Client: The target is antibiotic biosynthesis monooxygenase from Siminovitchia fordii.

Target sequence: MYIMIRKMVVTEGNAHKVIEQFSKEGIIEKQDGFIDVTVMKEKARRGEETVVAMIRWESEDHWKNWEKSDAHLAGHRAKKEQPKPDYLLRTEVSMYTVQTIKKAAN

Starting nanobody, numbered sequentially along the chain: EVQLVESGGGLVQPGGSLRLSCAASGGTFSTYVMGWFRQAPGKEREFVAAIGTSRGKTAYADSVKGRFTISADNSKNTAYLQMNSLKPEDTAVYYCAKLDDFFGADWGQGTLVTVSS

Predicted structure:
């Protein structure tokens, strides 16, 4: 299992603008090996708001196939030329290989 | 909030041309990344082309490079797909999309393109 963590820091009152984008039907959820995305809002701090998306893939190879896809590359290329939203202060991305999962006891 | 309406689909002979339009409303079009996707019967929806409306940067699927041209007119809030040298394998329902930063999209209803003699 392979996980992308995307951390997005936004101006106060604007977390919903990021969260809504993950709610829409997209392209990624139809890719082979996509498991899910969990979207989390950090408990409020003064001023800034933080949204974290945890995107789960069956394997690193499935994520690589998505990353190399025409749709992903074209979308990424076209987005680089667009102005960034004023409310989006920072974005950080990190990748993880799952080592263990501890499940609840029944 | 963003609404997309495709038009311009129809029946065309192989080697012919067609222009699709996608009228957008409900937001600030000049900041959009607009795309065209297509879905042939029994197949998954596939990427065709994309454009960033601010600076006009384009990208194309390999299967349509040199034959299709995506463009945008910010004064009309409309994206276009000019399809030249059409082939029977281009037959599909064509969908306009407004692509979000975080893998979501707003989708149009689709317009049918049939390439047949």
């Amino acid at each position: 299992m392979y996980i992308m963590i995307r951390k997005m820091v936004v101006t106060e009152g604007n977390a919903h603008k990021v969260i809504e984008q993950f709610s829409k039907e997209g392209i990624i959820e139809k890719q082979d090996g996509f498991i899910d995305v969990t979207v989390m809002k950090e408990k409020a701090r003064r001023g800034e708001e933080t949204v974290v998306a945890m995107i789960r893939w069956e394997s690193e190879d499935h994520w690589k196939n998505w990353e190399k896809s025409d749709a992903h590359l074209a979308g990424h290329r076209a987005k680089k030329e667009q102005p960034k939203p004023d409310y989006l202060l920072r974005t950080e991305v990190s990748m993880y290989t799952v080592q263990t999962i501890k499940k609840a006891a029944n | 909030e963003v609404q997309l309406v495709e038009s311009g689909g129809g029946l065309v002979q192989p080697g012919g041309s067609l222009r699709l339009s996608c009228a957008a409303s409900g937001g600030t079009f000049s900041t959009y990344v607009m795309g065209w996707f297509r879905q042939a019967p029994g197949k998954e929806r596939e990427f065709v082309a994309a454009i960033g409306t601010s600076r006009g940067k384009t990208a194309y699927a390999d299967s349509v490079k040199g034959r299709f041209t995506i463009s945008a007119d910010n004064s009309k809030n409309t994206a276009y797909l000019q399809m030249n040298s059409l082939k029977p394998e281009d037959t599909a329902v064509y969908y306009c999309a407004k692509l979000d930063d975080f893998f979501g999209a707003d989708w149009g209803q689709g317009t049918l393109v049939t390439v047949s003699s």

Consultant: All structures and binding effects here are computed, not measured.

Client: The first round is T58Y. Thr58, in the binder's CDR2, only grazes the target's Arg77. Is the variant predicted to hold on more tightly?

Consultant: Seemingly yes, and T58Y becomes the baseline. Tyr58 also just grazes Arg77, but the binder's Arg55 gains a backbone hydrogen bond to target Gln82, and its Asp101 a salt bridge to target Lys79. The benefit may be indirect, through how the loops settle.

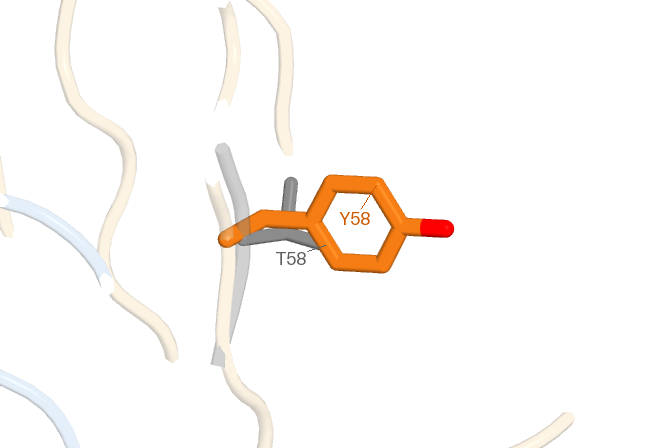
T58Y, with no target residue near enough to draw; close-ups show the old side chain gray, the new one orange and target residues blue. The close-ups each come from a single predicted structure, whose polar contacts are dashed; the text follows the consensus of the predictions, so the two can differ.

Client: Asp100 in CDR3 packs against the target's Gln21 and forms a salt bridge with its Lys24. Tell me what D100R does to predicted affinity.

Consultant: It lowers it sharply. Arg100 puts a positive charge beside Lys24, and the binder's Ala105 loses its backbone hydrogen bond with target Glu25. Turning attraction into repulsion is the likely cause.

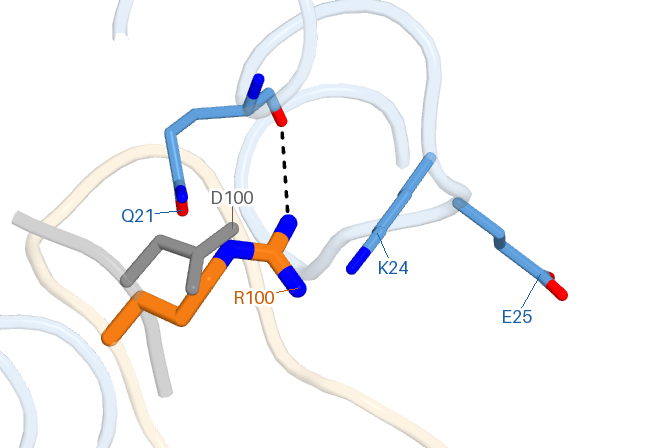
D100R with target Gln21, Lys24 and Glu25.

Client: Thr31 in CDR1 brushes the target's Gln82 and Pro83. How would T31S change modelled engagement?

Consultant: It leaves it about the same, so we keep threonine. Ser31 makes a backbone hydrogen bond to Gln82, while the binder's Asp101 loses its salt bridge. Gains and losses may cancel, and threonine's methyl group seems dispensable.

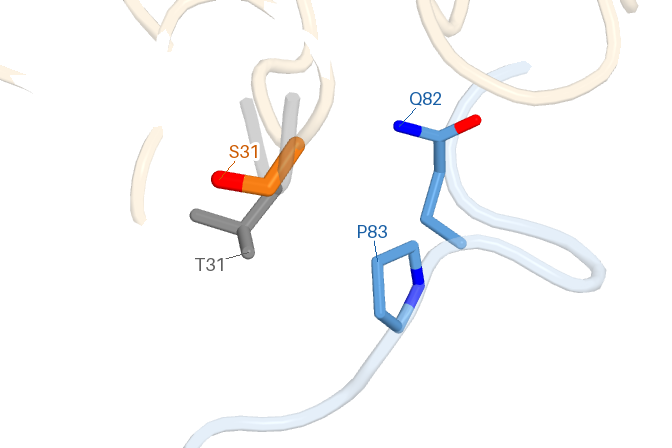
T31S with target Gln82 and Pro83.

Client: Lys57 in CDR2 rests on the target's Ala78. Does K57E make this a weaker binder in the prediction?

Consultant: Yes, weaker. Glu57 lies against the target's Arg77 and Glu81, and binder residues 32, 54 and 55 lose their backbone hydrogen bonds to Gln82. An acid next to Glu81 may push that stretch of the target away.

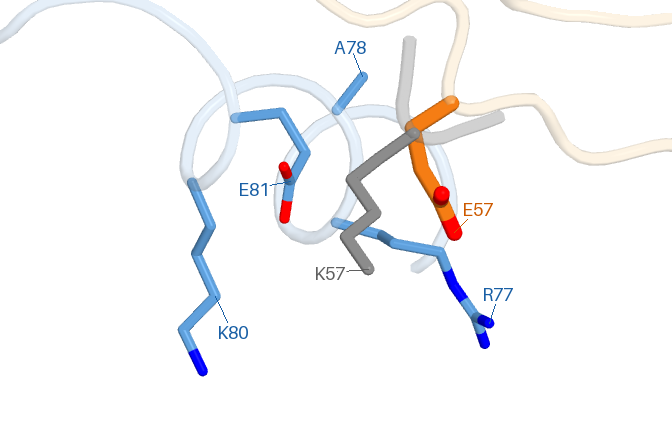
K57E with target Arg77, Ala78, Lys80 and Glu81.

Client: Phe103 in CDR3 sits among the target's Phe22, Ile28 and Ile55. Is the F103M variant expected to hold on more tightly?

Consultant: Seemingly not; its grip stays similar. Met103 keeps those partners and also reaches target Val37. A flexible, greasy chain can apparently stand in for the ring in this hydrophobic pocket.

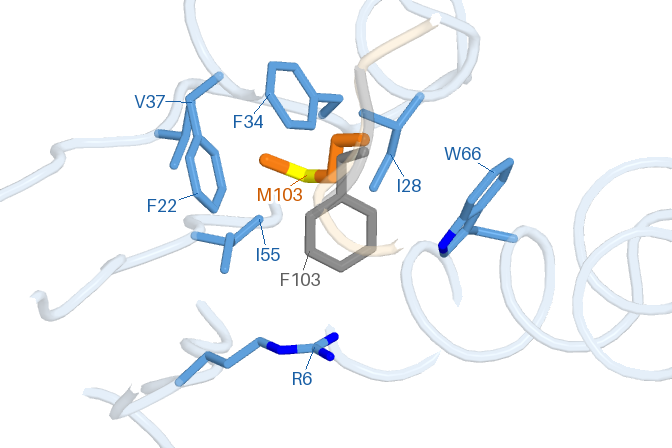
F103M with target residues including Phe22, Ile28, Val37 and Ile55.

Client: Back to Phe103 in that same pocket, then. Tell me what F103L does to computed affinity.

Consultant: It leaves it essentially unchanged, and phenylalanine stays. Leu103 meets the target's Phe22, Ile28 and Ile55, just as the ring does. Together with methionine, that suggests hydrophobic bulk matters here more than aromaticity.

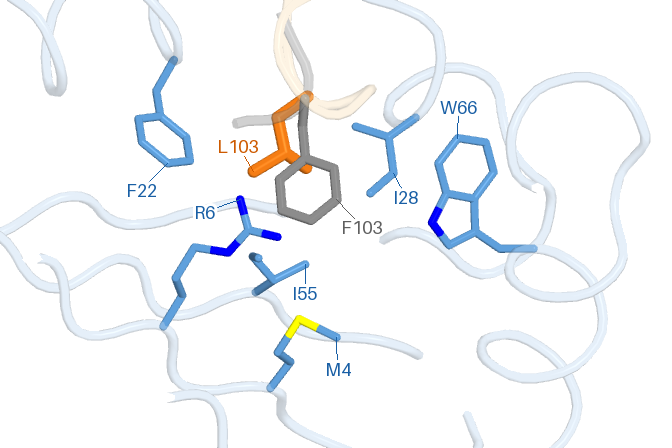
F103L with target residues including Phe22, Ile28 and Ile55.

Client: Ala59 in CDR2 lies against the target's Ala74 and Arg77. How would A59E change predicted engagement?

Consultant: It weakens it. Glu59 touches both but forms no salt bridge with Arg77, and the binder's Arg55 loses its hydrogen bond to target Gln82. A longer, charged side chain probably fits poorly against this helix.

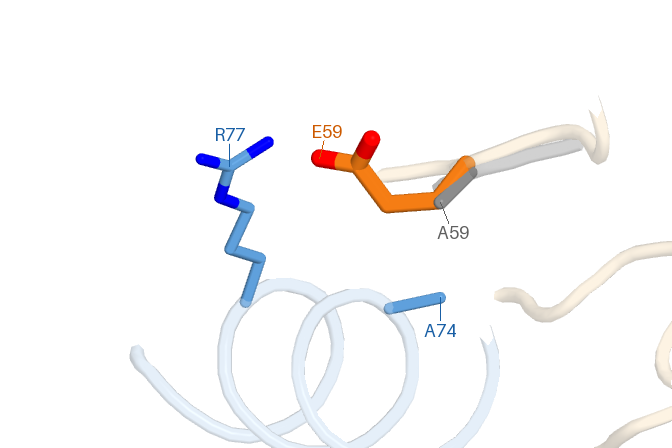
A59E with target Ala74 and Arg77.

Client: Gly52 in CDR2 shares a backbone-to-backbone hydrogen bond with the target's Ala78. Is G52N predicted to make the binder weaker?

Consultant: Yes, far weaker. The variant has no reliable placement on the target, so I can't describe new contacts. Glycine lets two backbones come very close, and there may be no room for a side chain.

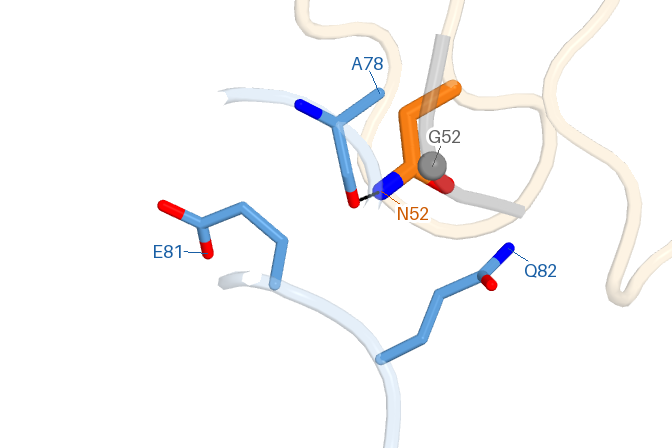
G52N with target Ala78, Glu81 and Gln82.

Client: Its neighbour Thr53 hydrogen-bonds through its backbone to the target's Gln82. Does the modelled T53H variant hold on more tightly?

Consultant: Seemingly not; its grip loosens greatly, and the binding arrangement is too uncertain to read. The bulkier histidine ring might distort the turn that presents this backbone to Gln82.

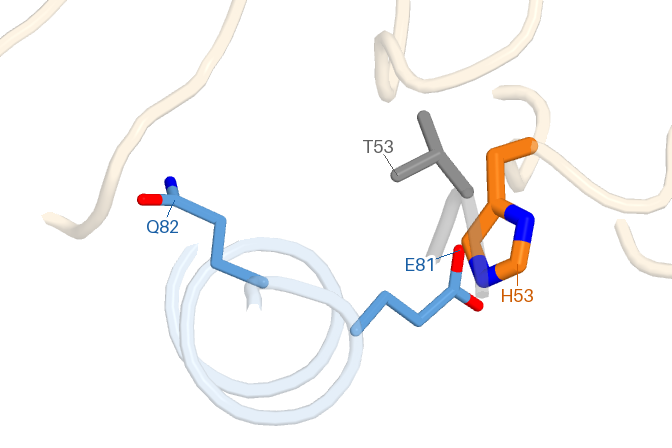
T53H with target Glu81 and Gln82.

Client: Tyr32 in CDR1 also makes a backbone hydrogen bond to target Gln82. Tell me what Y32V does to expected affinity.

Consultant: It lowers it a great deal. Val32 keeps the bond, although the binder's Arg55 loses its own to Gln82 and Lys57 leaves target Ala78. The contacts hardly explain so large a drop; the ring may support the loops' shape.

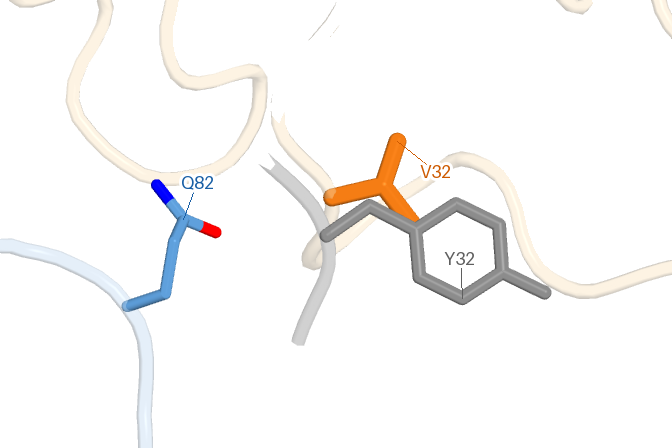
Y32V with target Gln82.

Client: Ile51 in CDR2 makes only glancing contact with the target's Ala78. How would I51V change computed engagement?

Consultant: It weakens it. Val51 has the same faint contact and nothing else shifts, so the interface offers no explanation. Isoleucine here usually packs into the nanobody's core, where losing a carbon could loosen the base of CDR2.

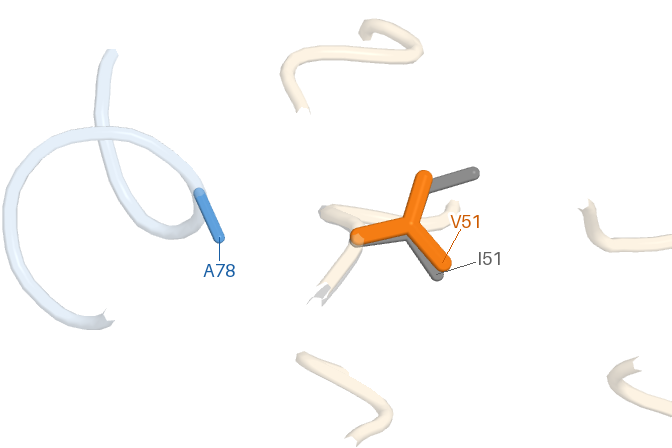
I51V with target Ala78.

Client: Arg55 in CDR2 packs and forms a salt bridge with the target's Glu81, and its backbone bonds to Gln82. Does R55S make for a weaker binder, as predicted?

Consultant: No, predicted binding is about unchanged, and arginine stays. Ser55 still touches Glu81, keeps the backbone bond and adds a side-chain hydrogen bond to Gln82. That may offset losing the salt bridges here and at the binder's Asp100.

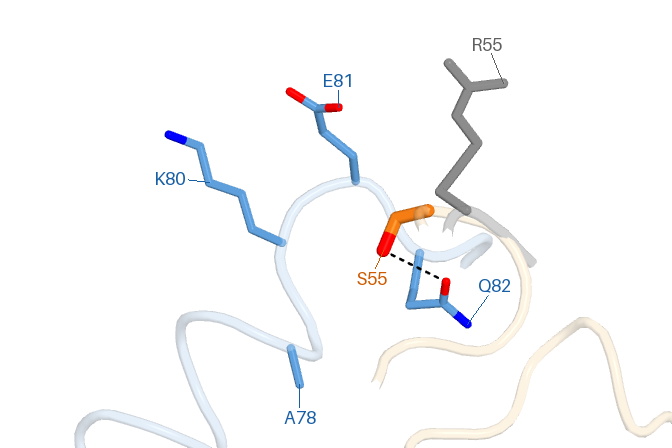
R55S with target Ala78, Lys80, Glu81 and Gln82.

Client: Ser54 in CDR2 touches the target's Pro83 and makes a backbone hydrogen bond to Gln82. Is the S54G variant predicted to hold on more tightly?

Consultant: Seemingly not; its grip stays similar, so serine remains. Gly54 gives up Pro83 but keeps the bond, which suggests the backbone does the useful work here.

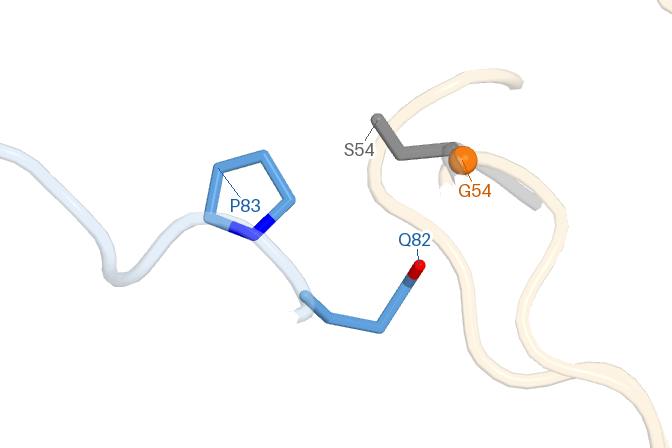
S54G with target Gln82 and Pro83.

Client: Return to Arg55, with its salt bridge to target Glu81 and backbone bond to Gln82. Tell me what R55L does to modelled affinity.

Consultant: It lowers it. Leu55 packs on Glu81 but loses both polar interactions. Since serine manages without the salt bridge, the missing link to Gln82 is the likelier cause.

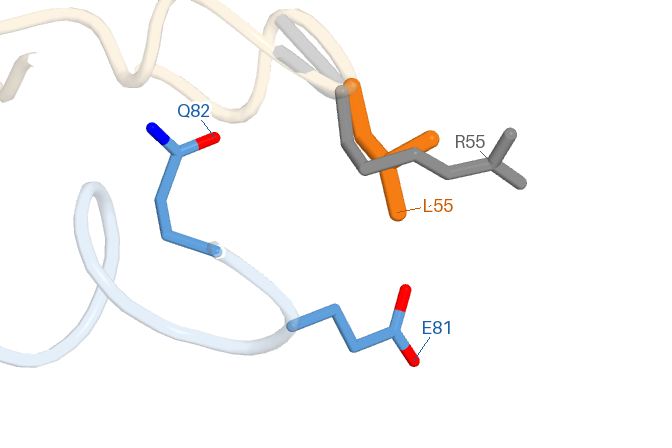
R55L with target Glu81 and Gln82.

Client: Ala50, at the start of CDR2, scarcely reaches the target's Ala74 and Ala78. How would A50L change predicted engagement?

Consultant: It strengthens it, and A50L joins T58Y in the baseline. Leu50 packs against Ala74, probably filling a gap beside this alanine-rich helix. The binder's Asp100 and Phe102 also gain backbone hydrogen bonds, to target Lys79 and Ile27, but those appear with T31S and Y32V too, so the packing is the better explanation.

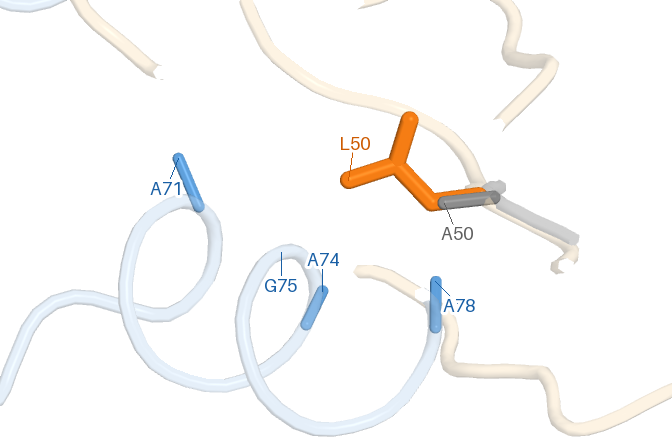
A50L with target Ala71, Ala74, Gly75 and Ala78.

Client: In this baseline, Ile51 still only skims target Ala78. Is I51S expected to make the binder weaker?

Consultant: Yes, much weaker. Ser51 has no lasting target contact, the binder's Tyr32 and Ser54 lose their bonds to Gln82, and its Arg55 comes off Glu81. As with valine, less hydrophobic bulk probably means less support for the loop.

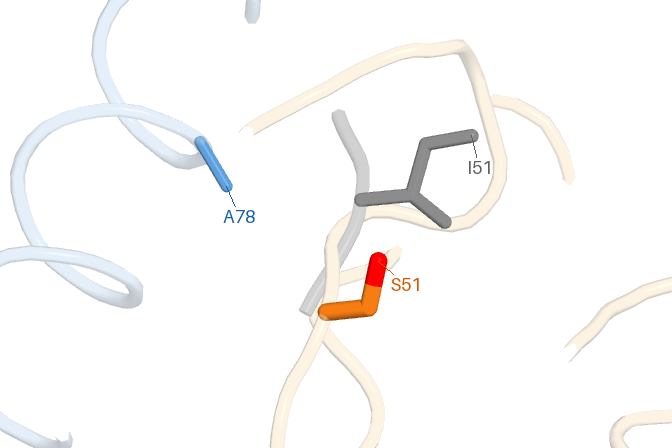
I51S with target Ala78.

Client: Gly52 now lightly touches the target's Ala78 and Gln82. Does the G52K variant hold on more tightly in the prediction?

Consultant: Seemingly not; its grip loosens drastically, and no dependable binding position emerges. Asparagine and lysine differ in charge and length yet fare alike, which points to a need for glycine's tiny size or backbone flexibility.

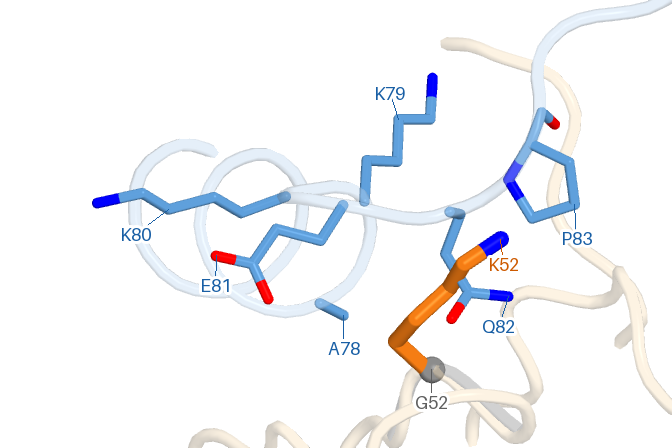
G52K laid onto the earlier design's pose, with target Ala78 through Pro83.

Client: Val33 in CDR1 packs against the target's Ala78 and Lys79. Tell me what V33T does to computed affinity.

Consultant: It lowers it steeply. Thr33 keeps Lys79 but loses Ala78. The two side chains are nearly the same shape, so the likely trouble is a hydroxyl where a methyl suits the nonpolar surface.

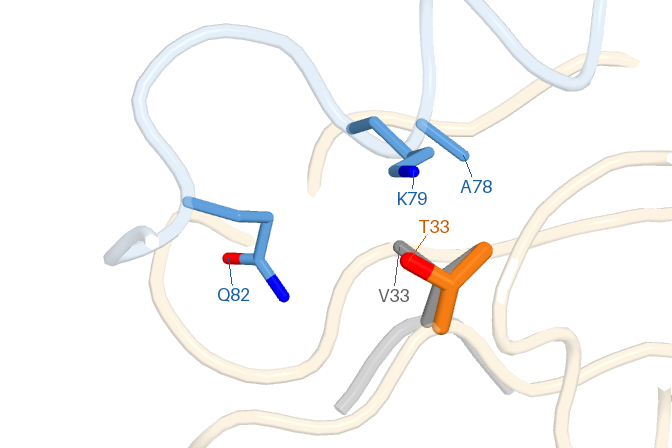
V33T with target Ala78, Lys79 and Gln82.

Client: Arg55 now lies against target Glu81 and keeps its backbone bond to Gln82. How would R55N change modelled engagement?

Consultant: It weakens it. Asn55 instead hydrogen-bonds to the target's backbone at Arg77, Ala78 and Lys80, and both it and the binder's Ser54 lose their bonds to Gln82. That fits the pattern here: arginine and serine keep the Gln82 link, while leucine and asparagine lose it and fare worse.

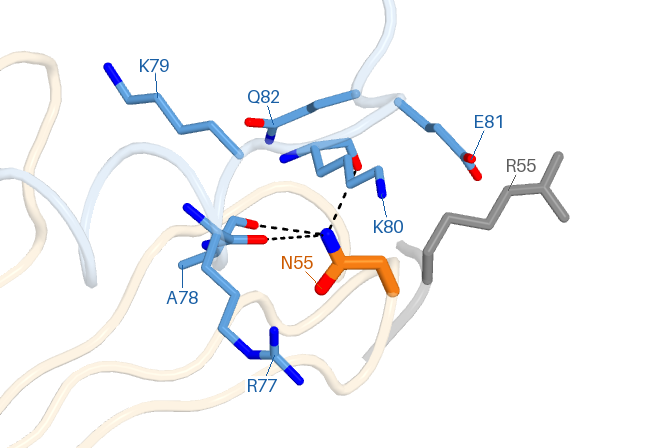
R55N with target Arg77 through Gln82.

Client: Which design comes out best overall?

Consultant: The one carrying T58Y and A50L. It is predicted to bind far better than the start, though its modelled interface is only moderately certain.

Final sequence: EVQLVESGGGLVQPGGSLRLSCAASGGTFSTYVMGWFRQAPGKEREFVALIGTSRGKYAYADSVKGRFTISADNSKNTAYLQMNSLKPEDTAVYYCAKLDDFFGADWGQGTLVTVSS

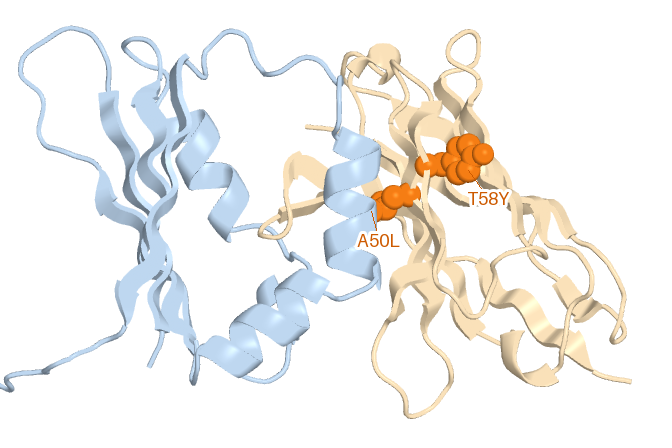
The whole final complex, with the target pale blue, the binder pale orange and the side chains that differ from the start as orange spheres.

Client: So what does this target want from a binder?

Consultant: The predictions favor a close, mostly nonpolar fit against the target's helix around Ala74 and Ala78. On the binder, that means valine at 33, leucine at 50, glycine at 52 and a small residue such as alanine at 59. Tyrosine is preferred at 58, probably for indirect reasons.

They also favor backbone hydrogen bonds from CDR1 and CDR2 to the target's Gln82. Binder positions 31 and 54 tolerate smaller residues and 55 accepts arginine or serine, but Tyr32, Ile51 and Thr53 are best kept, likely because they shape the loops.

In CDR3, the predictions favor an acid at 100 facing the target's Lys24, and phenylalanine, methionine or leucine at 103 in the pocket of target Phe22, Ile28 and Ile55. The binder's Phe102 packs against target Trp66 and His72, though no edit tests it.

They argue against a positive charge at binder position 100, glutamate at 57 or 59, a polar group at 33, a smaller residue at 51, added bulk at 52 or 53, and edits that break up the bonds to the target's Gln82.